Interviewer: The target is methyltransferase-like protein 27 from Lymnaeoidea.

Target sequence: MESIYSHLRKEHHKVPCSQETHIDLCIEDYNKPGNARKFEENARVMLYRAPMYCAKLLAEILSDTLKNVKILDVASGPGQVGSELYKVGFRNVHALDGSWAMLEACRQKKVYSDYLCCIIEEYGAVPVDDGFYDAVVTSGAVLEHHLPASSQSEFARITRPGGYCVISYSSDVTVTEYGKAWQAESKRLEEADIWKVHCKVVIPDYYKNLSGFVDIFKVL

Starting minibinder: SRIEYYYNQLMDLIGYLDEEDQEAVEEILEDYMEEAEEEGASEHEIVEFLVRLFDAAFYILFF

Predicted starting complex, target first:
């Protein structure tokens, strides 16, 4: 049984979690069939609204026919973002997750047009050509044991120039070493003229009784 | 205070965990705070620990 206690004792004894430990945790937990149901139930009970904000904000930014816009939902889990994107009119959304069980849940929602089973490793490449997507969206995955800070470079690479990256999170990234590394990478990409801040939004009900954030970058 | 703010965020989140995991977080926090008091941990160190606990609980709930 992998409990929060066991997980946190590993983190407390090791100042940084190794890349191998991070990958092992993701593989072992994500591929269990019950994790998609747990995710769905917790999202429902907690009123997880961040995916709605991501979808609505992206639709506001884009002036084109939304059904033609190609989007990657990164770390999709069982498909909350894809469901919200579908509701607002997007029809060409791909799901990316490290768990085939999560992607099967995505498929059953019938709101995605393609699926990529891929773990984004530190400095690892997503198997997608430069500029393939009009937008990349991720929600709730800016976590030390999930997306490495370097994944932002891949979000920018696979998004066409003039396209958008939409990143939503609840963690206070100004406090932890992981959070600081995440912010440092965002700034590095900006300083390198790879993307620029389009807007940063505080959302009051990321889930019930918790504020969160949506950062939107325009790829240059 | 900053500690109280992040403590309250953590306690709200772990209320969604099952009883076993909630009790484990509370035990971990109690043990840490005892050690932190003895070692004279700064406010920043305590707040960072609280945020790391929050992130771990969020991970468990959703991943």
């Amino acid at each position: 049984m992998e409990s929060i206690y066991s997980h946190l004792r590993k983190e407390h004894h090791k100042v940084p979690c190794s890349q191998e430990t991070h990958i092992d945790l993701c593989i072992e937990d994500y591929n269990k069939p019950g994790n998609a149901r747990k995710f769905e139930e917790n999202a429902r009970v907690m009123l997880y609204r961040a995916p709605m904000y991501c979808a609505k904000l992206l639709a506001e930014i884009l002036s084109d026919t939304l059904k033609n816009v190609k989007i990657l939902d990164v770390a999709s889990g069982p498909g909350q973002v894809g469901s919200e994107l579908y509701k607002v009119g997007f029809r060409n959304v791909h799901a990316l997750d490290g768990s085939w069980a999560m992607l099967e849940a995505c498929r059953q929602k019938k709101v995605y047009s393609d699926y990529l089973c891929c773990i984004i490793e530190e400095y690892g490449a997503v198997p997608v050509d430069d500029g393939f997507y009009d937008a990349v969206v991720t929600s709730g995955a800016v976590l030390e044991h999930h997306l490495p800070a370097s994944s932002q470079s891949e979000f920018a690479r696979i998004t066409r120039p003039g396209g958008y990256c939409v990143i939503s999170y609840s963690s206070d990234v100004t406090v932890t070493e992981y959070g600081k590394a995440w912010q440092a990478e965002s700034k590095r990409l900006e300083e390198a003229d790879i993307w620029k801040v389009h807007c940063k939004v505080v959302i009051p009900d990321y889930y019930k009784n918790l504020s969160g954030f949506v950062d939107i970058f325009k790829v240059l | 205070s900053r500690i109280e703010y992040y403590y309250n965020q953590l306690m709200d989140l772990i209320g969604y965990l099952d009883e076993e995991d909630q009790e484990a977080v509370e035990e971990i926090l109690e043990d840490y705070m005892e050690e932190a008091e003895e070692e004279g941990a700064s406010e920043h160190e305590i707040v960072e620990f609280l945020v790391r606990l929050f992130d771990a609980a969020f991970y468990i709930l959703f991943f």

Designer: Every structure and outcome here is a computed prediction, not a laboratory measurement.

Interviewer: The first trial makes two binder edits, E20L and F58I. E20 grazes target M1, while F58 lies against target G140, L143, Y206 and Y207. Is the binder better or worse?

Designer: Far worse, by prediction, with no reliable pose. Isoleucine may be unable to cover the ring's patch, though E20L could also be responsible.

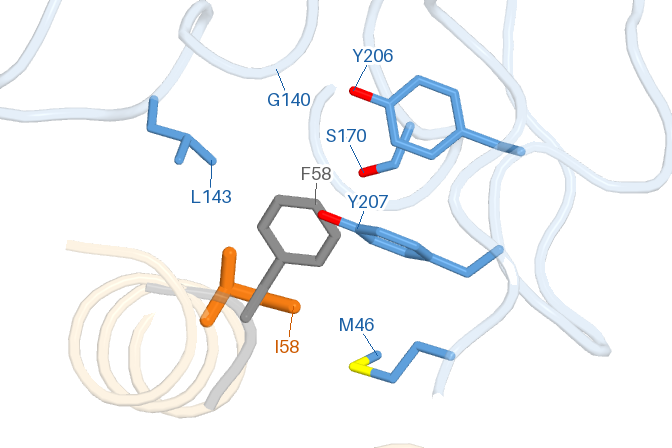
F58I near target G140, L143, Y206 and Y207, with the old side chain gray, the new one orange and target residues blue. The close-ups each come from a single predicted structure, whose polar contacts are dashed; the text counts only contacts that most of the models share.

Interviewer: L61, on binder helix 3, touches target M46, and its backbone hydrogen-bonds to target N42. Would L61F be preferred?

Designer: No, the starting design is predicted to bind far better. The variant has no dependable placement, so no contacts explain why.

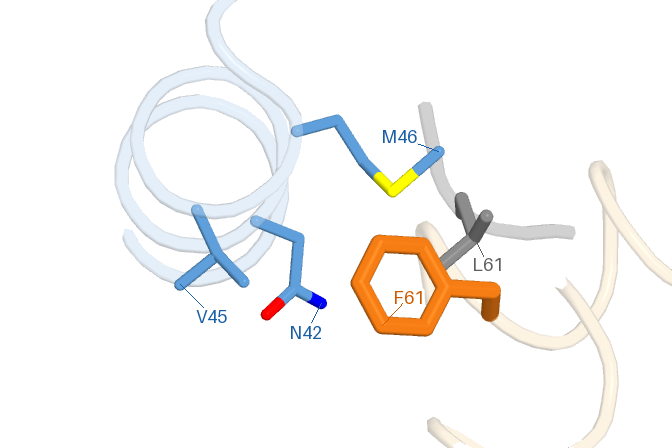
L61F beside target N42, V45 and M46.

Interviewer: Take A24E with F62M. A24, on helix 2, touches target Y5, and F62 meets target F39, N42, A43 and M46. Is binding better?

Designer: Better, yes, in the prediction, so this becomes the current lead. The binder shifts, E24 has no steady partner and M62 rests on target M46. Flexible methionine may ease the fit, but neither edit is isolated.

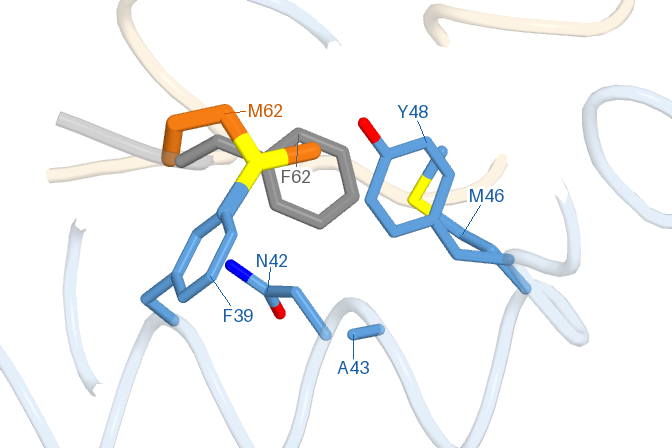
F62M among target F39, N42, A43 and M46.

Interviewer: Do D31S and E48V give the target a stronger partner? D31 now has no steady contact. E48, on helix 3, touches target T176 and hydrogen-bonds to the backbone of target E177, despite their like charges.

Designer: No, a much weaker one is predicted, without a credible pose. Valine's side chain cannot make that hydrogen bond, which may matter more than relieving repulsion.

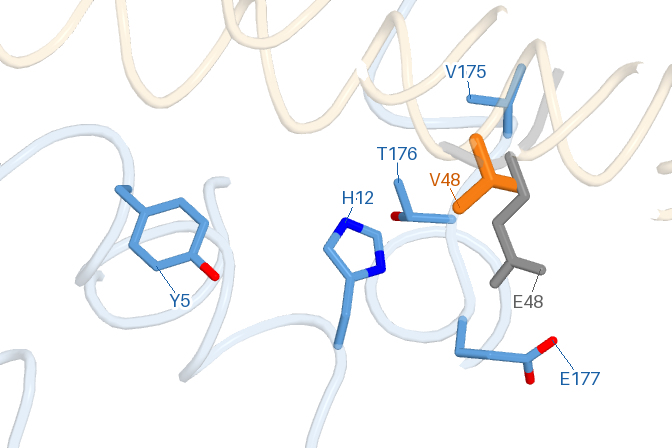
E48V near target V175, T176 and E177.

Interviewer: What about E24N with F63Y? E24 has no regular partner, and the terminal F63 touches target H146. Better or worse?

Designer: Neither; predicted binding stays comparable, and the current lead stands. In a shifted pose, N24 meets target Y5 and R9, while Y63 adds target F39 and hydrogen bonds to target N35 and the A75 backbone. Extra contacts need not bring a gain.

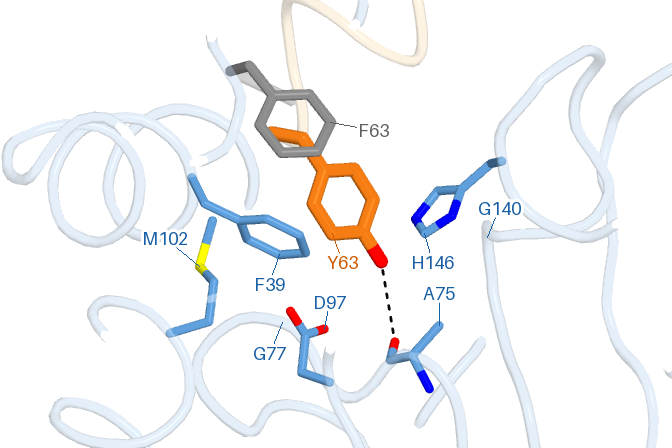
F63Y with target F39, A75 and H146.

Interviewer: On helix 3, R52 touches target L8 and T176 and salt-bridges to target E144. D55 touches target L143 and hydrogen-bonds to target S171. Would R52L with D55Y be preferred?

Designer: No, the current lead is expected to bind much better. The pose moves, L52 meets target I4 and T176, and Y55 hydrogen-bonds to target S170 and the V173 backbone. Losing the salt bridge is a plausible cost, as is tyrosine's bulk.

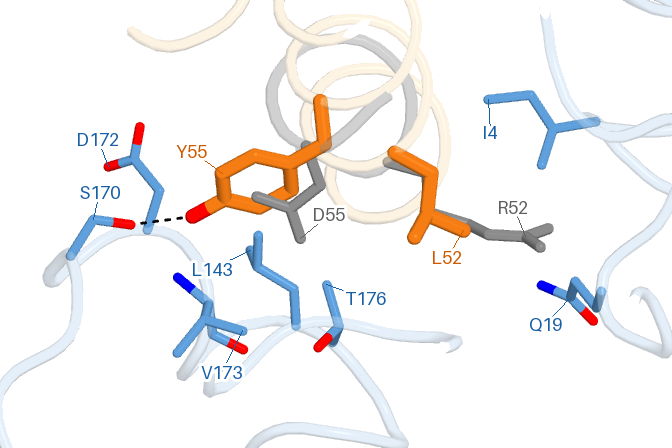
R52L and D55Y with target I4, L143, S170, V173 and T176.

Interviewer: Is binding better after E35D and D55N? E35 has no stable contact, and D55 again starts at target L143 and S171.

Designer: It is predicted to be far worse. The binder shifts, with D35 touching target H12 and N55 only brushing target L143 and D172. Position 55 may need a firmer hold, although the edits cannot be separated.

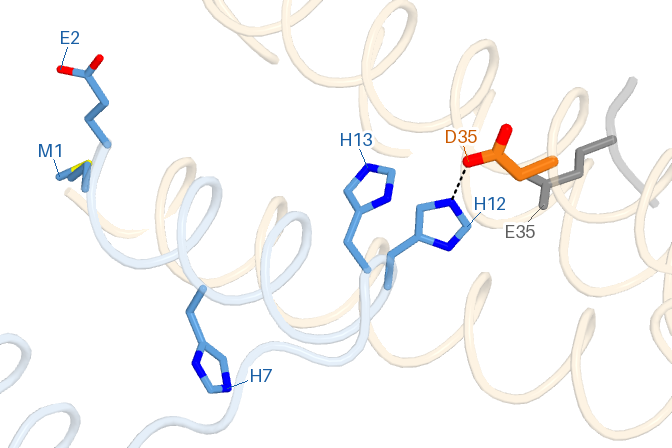
E35D near target H7, H12 and H13.

Interviewer: V25 and I28, on helix 2, make no consistent contacts. Do V25L and I28F make a stronger partner?

Designer: No, a weaker one in the prediction. L25 skims target L8 and F28 reaches target H7, but binder R52 leaves target T176. The added bulk may displace the binder.

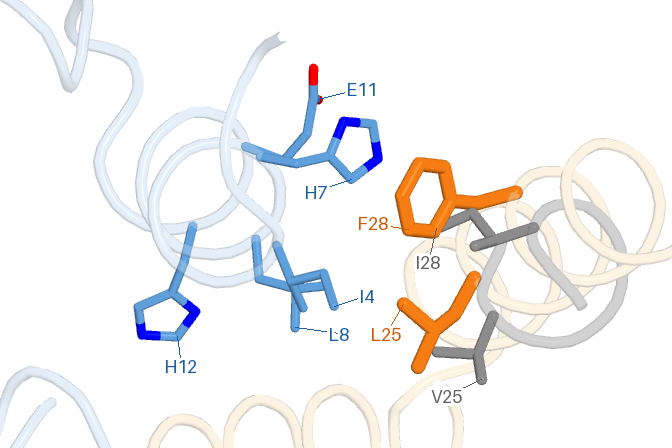
I28F and V25L near target I4, H7 and L8.

Interviewer: Y16, on helix 1, touches target V45, M46 and Y207 and hydrogen-bonds to target N209. I60 has no steady partner. Do Y16L and I60N make the binder better or worse?

Designer: Worse, as modelled. The pose shifts, N60 meets target I4, and L16 keeps only target M46. Leucine probably misses tyrosine's reach and hydroxyl, though I60N may contribute.

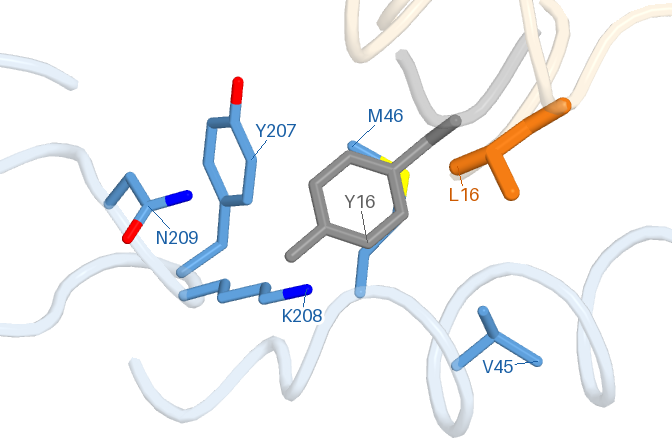
Y16L with target V45, M46, Y207 and N209.

Interviewer: Would D55H with L61F be preferred? D55 contacts target L143 and S171, and L61 contacts target N42 and M46.

Designer: Yes, it is predicted to bind better and becomes the current lead. In an adjusted pose, H55 packs against target L143, D172 and V173 and hydrogen-bonds to D172. F61 keeps its backbone bond and covers target N42, V45 and M46.

Histidine's compact polar ring may suit this partly acidic, partly greasy patch. L61F alone fared badly in the starting design, so its effect seems to depend on the other edits present.

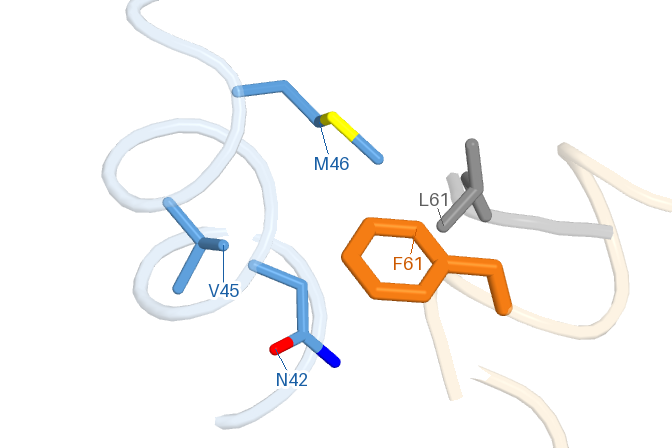
L61F against target N42, V45 and M46.

Interviewer: E48 still touches target T176 and bonds to the target E177 backbone. Is binding better after E48Y alone?

Designer: No, the prediction is far worse. Y48 lies on target V175 and T176 without that hydrogen bond, and binder R52 loses its salt bridge to target E144. Glutamate seems to support a polar network that packing cannot replace.

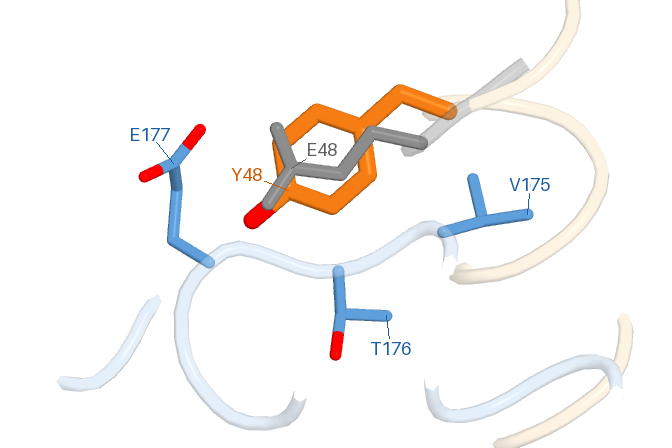
E48Y beside target V175, T176 and E177.

Interviewer: V51, on helix 3, sits against target D172, V175 and T176, and F61 against target N42, V45 and M46. Do V51I and F61W give a stronger partner?

Designer: No, a far weaker one is expected. Both keep their partners, but binder V47 loses target V175, and binder M62 loses target A43 and a backbone bond to target F39. One or both larger side chains may push their neighbours away.

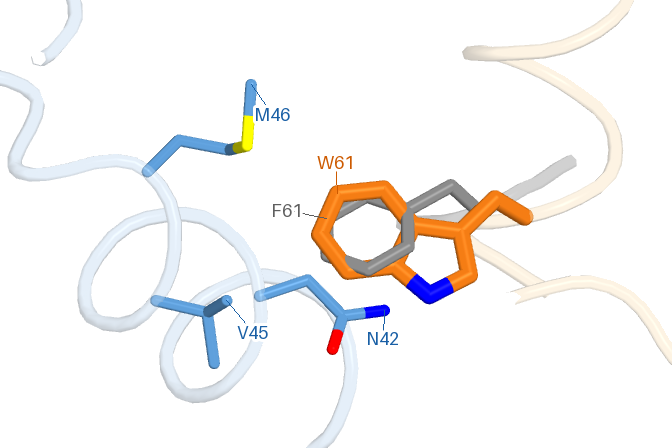
F61W with target N42, V45 and M46.

Interviewer: Consider L17R and E48F. L17, in a loop, has no lasting contact, while E48 holds target T176 and E177. Better or worse?

Designer: Much worse, by prediction, with no trustworthy pose. L17R may contribute, but this fits the other replacements of E48, which also remove its carboxylate.

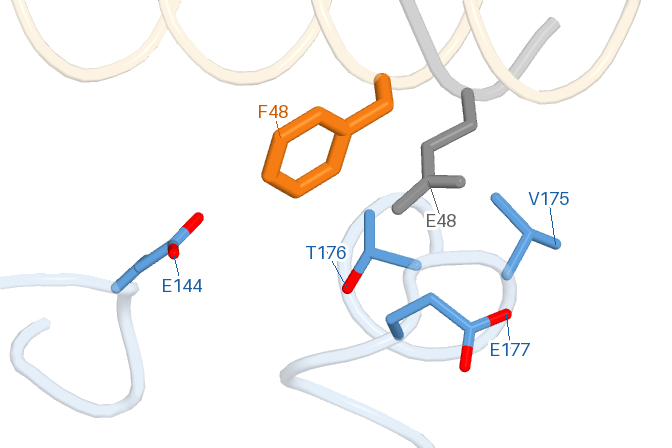
E48F near target E144, V175, T176 and E177.

Interviewer: Y59, on helix 3, touches target C26, D29, Y30 and H146 and hydrogen-bonds to D29. F61 covers target N42, V45 and M46. Would Y59F with F61L be preferred?

Designer: No, predicted binding is better with the current lead. F59 keeps its neighbours and adds target I4 but loses the hydrogen bond, while L61 packs only against target M46. Either loss could explain it.

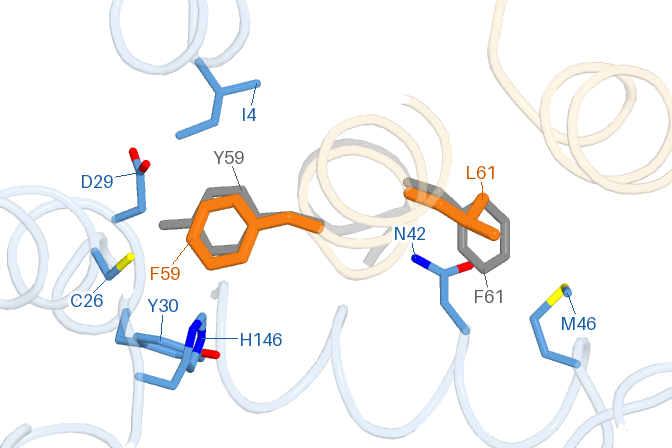
Y59F and F61L with target C26, D29, Y30, N42, M46 and H146.

Interviewer: L13, on helix 1, now just grazes target M46. Is binding better after L13F?

Designer: Better, yes, as computed, and it becomes the current lead. F13 packs against target M46, although binder Q9 loses a hydrogen bond to the target N209 backbone. The ring probably closes a gap, and aromatics pair well with methionine's sulfur.

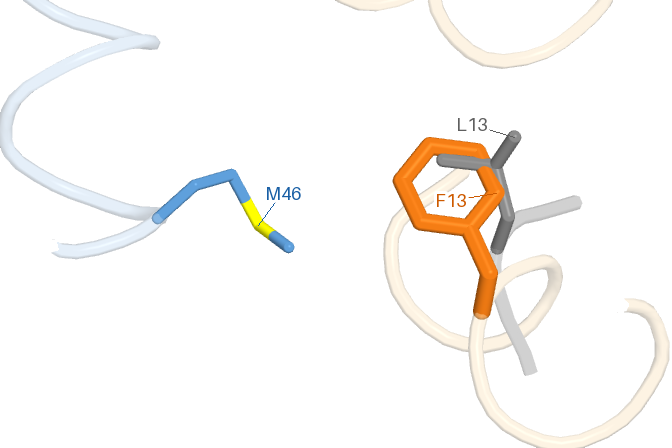
L13F beside target M46.

Interviewer: F58 touches target M46 and Y207. M62 lies against target F39, N42 and A43, with backbone bonds to F39 and N42. Do F58I and M62D make a stronger partner?

Designer: No, the prediction is a far weaker one, with no convincing pose. Aspartate would put a charge on a largely nonpolar patch, and position 58 again loses its ring. Either could be costly.

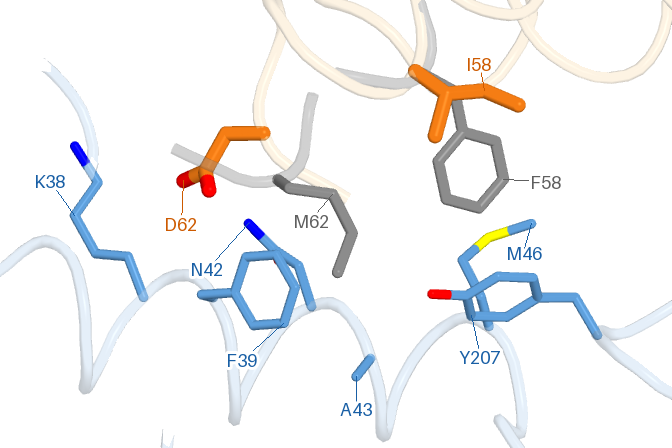
M62D and F58I laid onto the earlier design's pose, near target F39, N42, A43, M46 and Y207.

Interviewer: Y6, on helix 1, touches target V175, and F49, on helix 3, touches target L8. Do Y6W and F49H make a better or worse binder?

Designer: A far worse one is predicted. W6 moves to target D172 and L210, H49 has no steady contact, and binder Y59 loses target Y30. Polar histidine may suit target L8 poorly, though tryptophan could share the blame.

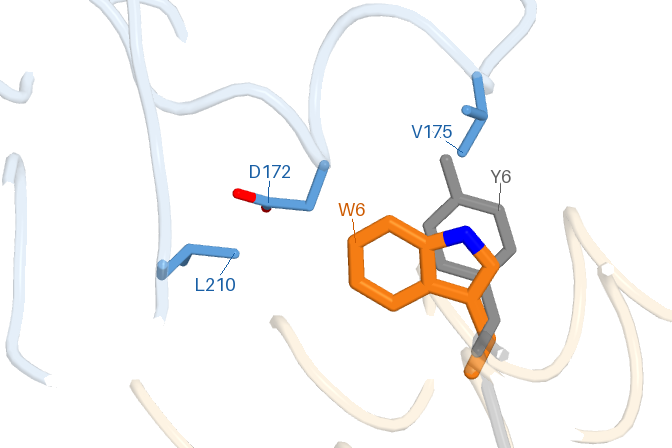
Y6W with target D172, V175 and L210.

Interviewer: F61 packs against target N42 and M46, with its backbone bonded to N42. Would F61Y be preferred?

Designer: No, neither is predicted to bind better, so the current lead stays. Y61 makes the same contacts, suggesting that the hydroxyl is tolerated but adds nothing.

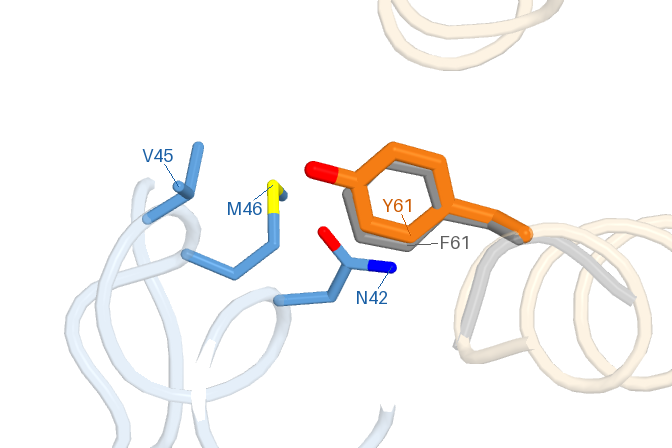
F61Y near target N42, V45 and M46.

Interviewer: Which design comes out best overall?

Designer: The one carrying L13F, A24E, D55H, L61F and F62M. It has a confidently modelled interface and is predicted to bind far better than the start.

Its sequence is: SRIEYYYNQLMDFIGYLDEEDQEEVEEILEDYMEEAEEEGASEHEIVEFLVRLFHAAFYIFMF

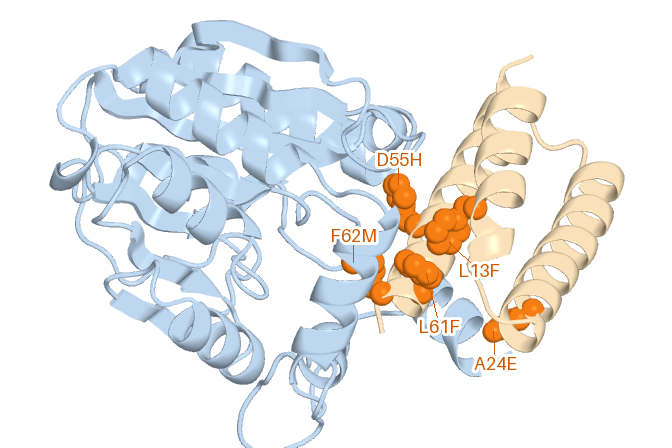
The whole final complex, with the target pale blue, the binder pale orange and side chains that differ from the start as orange spheres.

Interviewer: What does this target want from a binder?

Designer: The predictions favor aromatic rings around target M46, supplied by binder F13, Y16, F58 and F61, with tyrosine doing equally well at 61. Binder helix 3 carries most of the interface, including nonpolar M62 against target F39 and A43, F49 against target L8 and compact V51 against target V175 and T176.

They also favor specific polar links from that helix: E48 to the target E177 backbone, R52 to target E144, H55 to target D172 and Y59 to target D29.

They disfavor trading E48 for a hydrophobic or aromatic residue, even with a like charge nearby. Losing the rings at 16 or 58, adding charge at 62, and adding bulk at 25, 28 or 51 or tryptophan at 6 or 61 also look unfavorable, though those warnings rest on paired edits.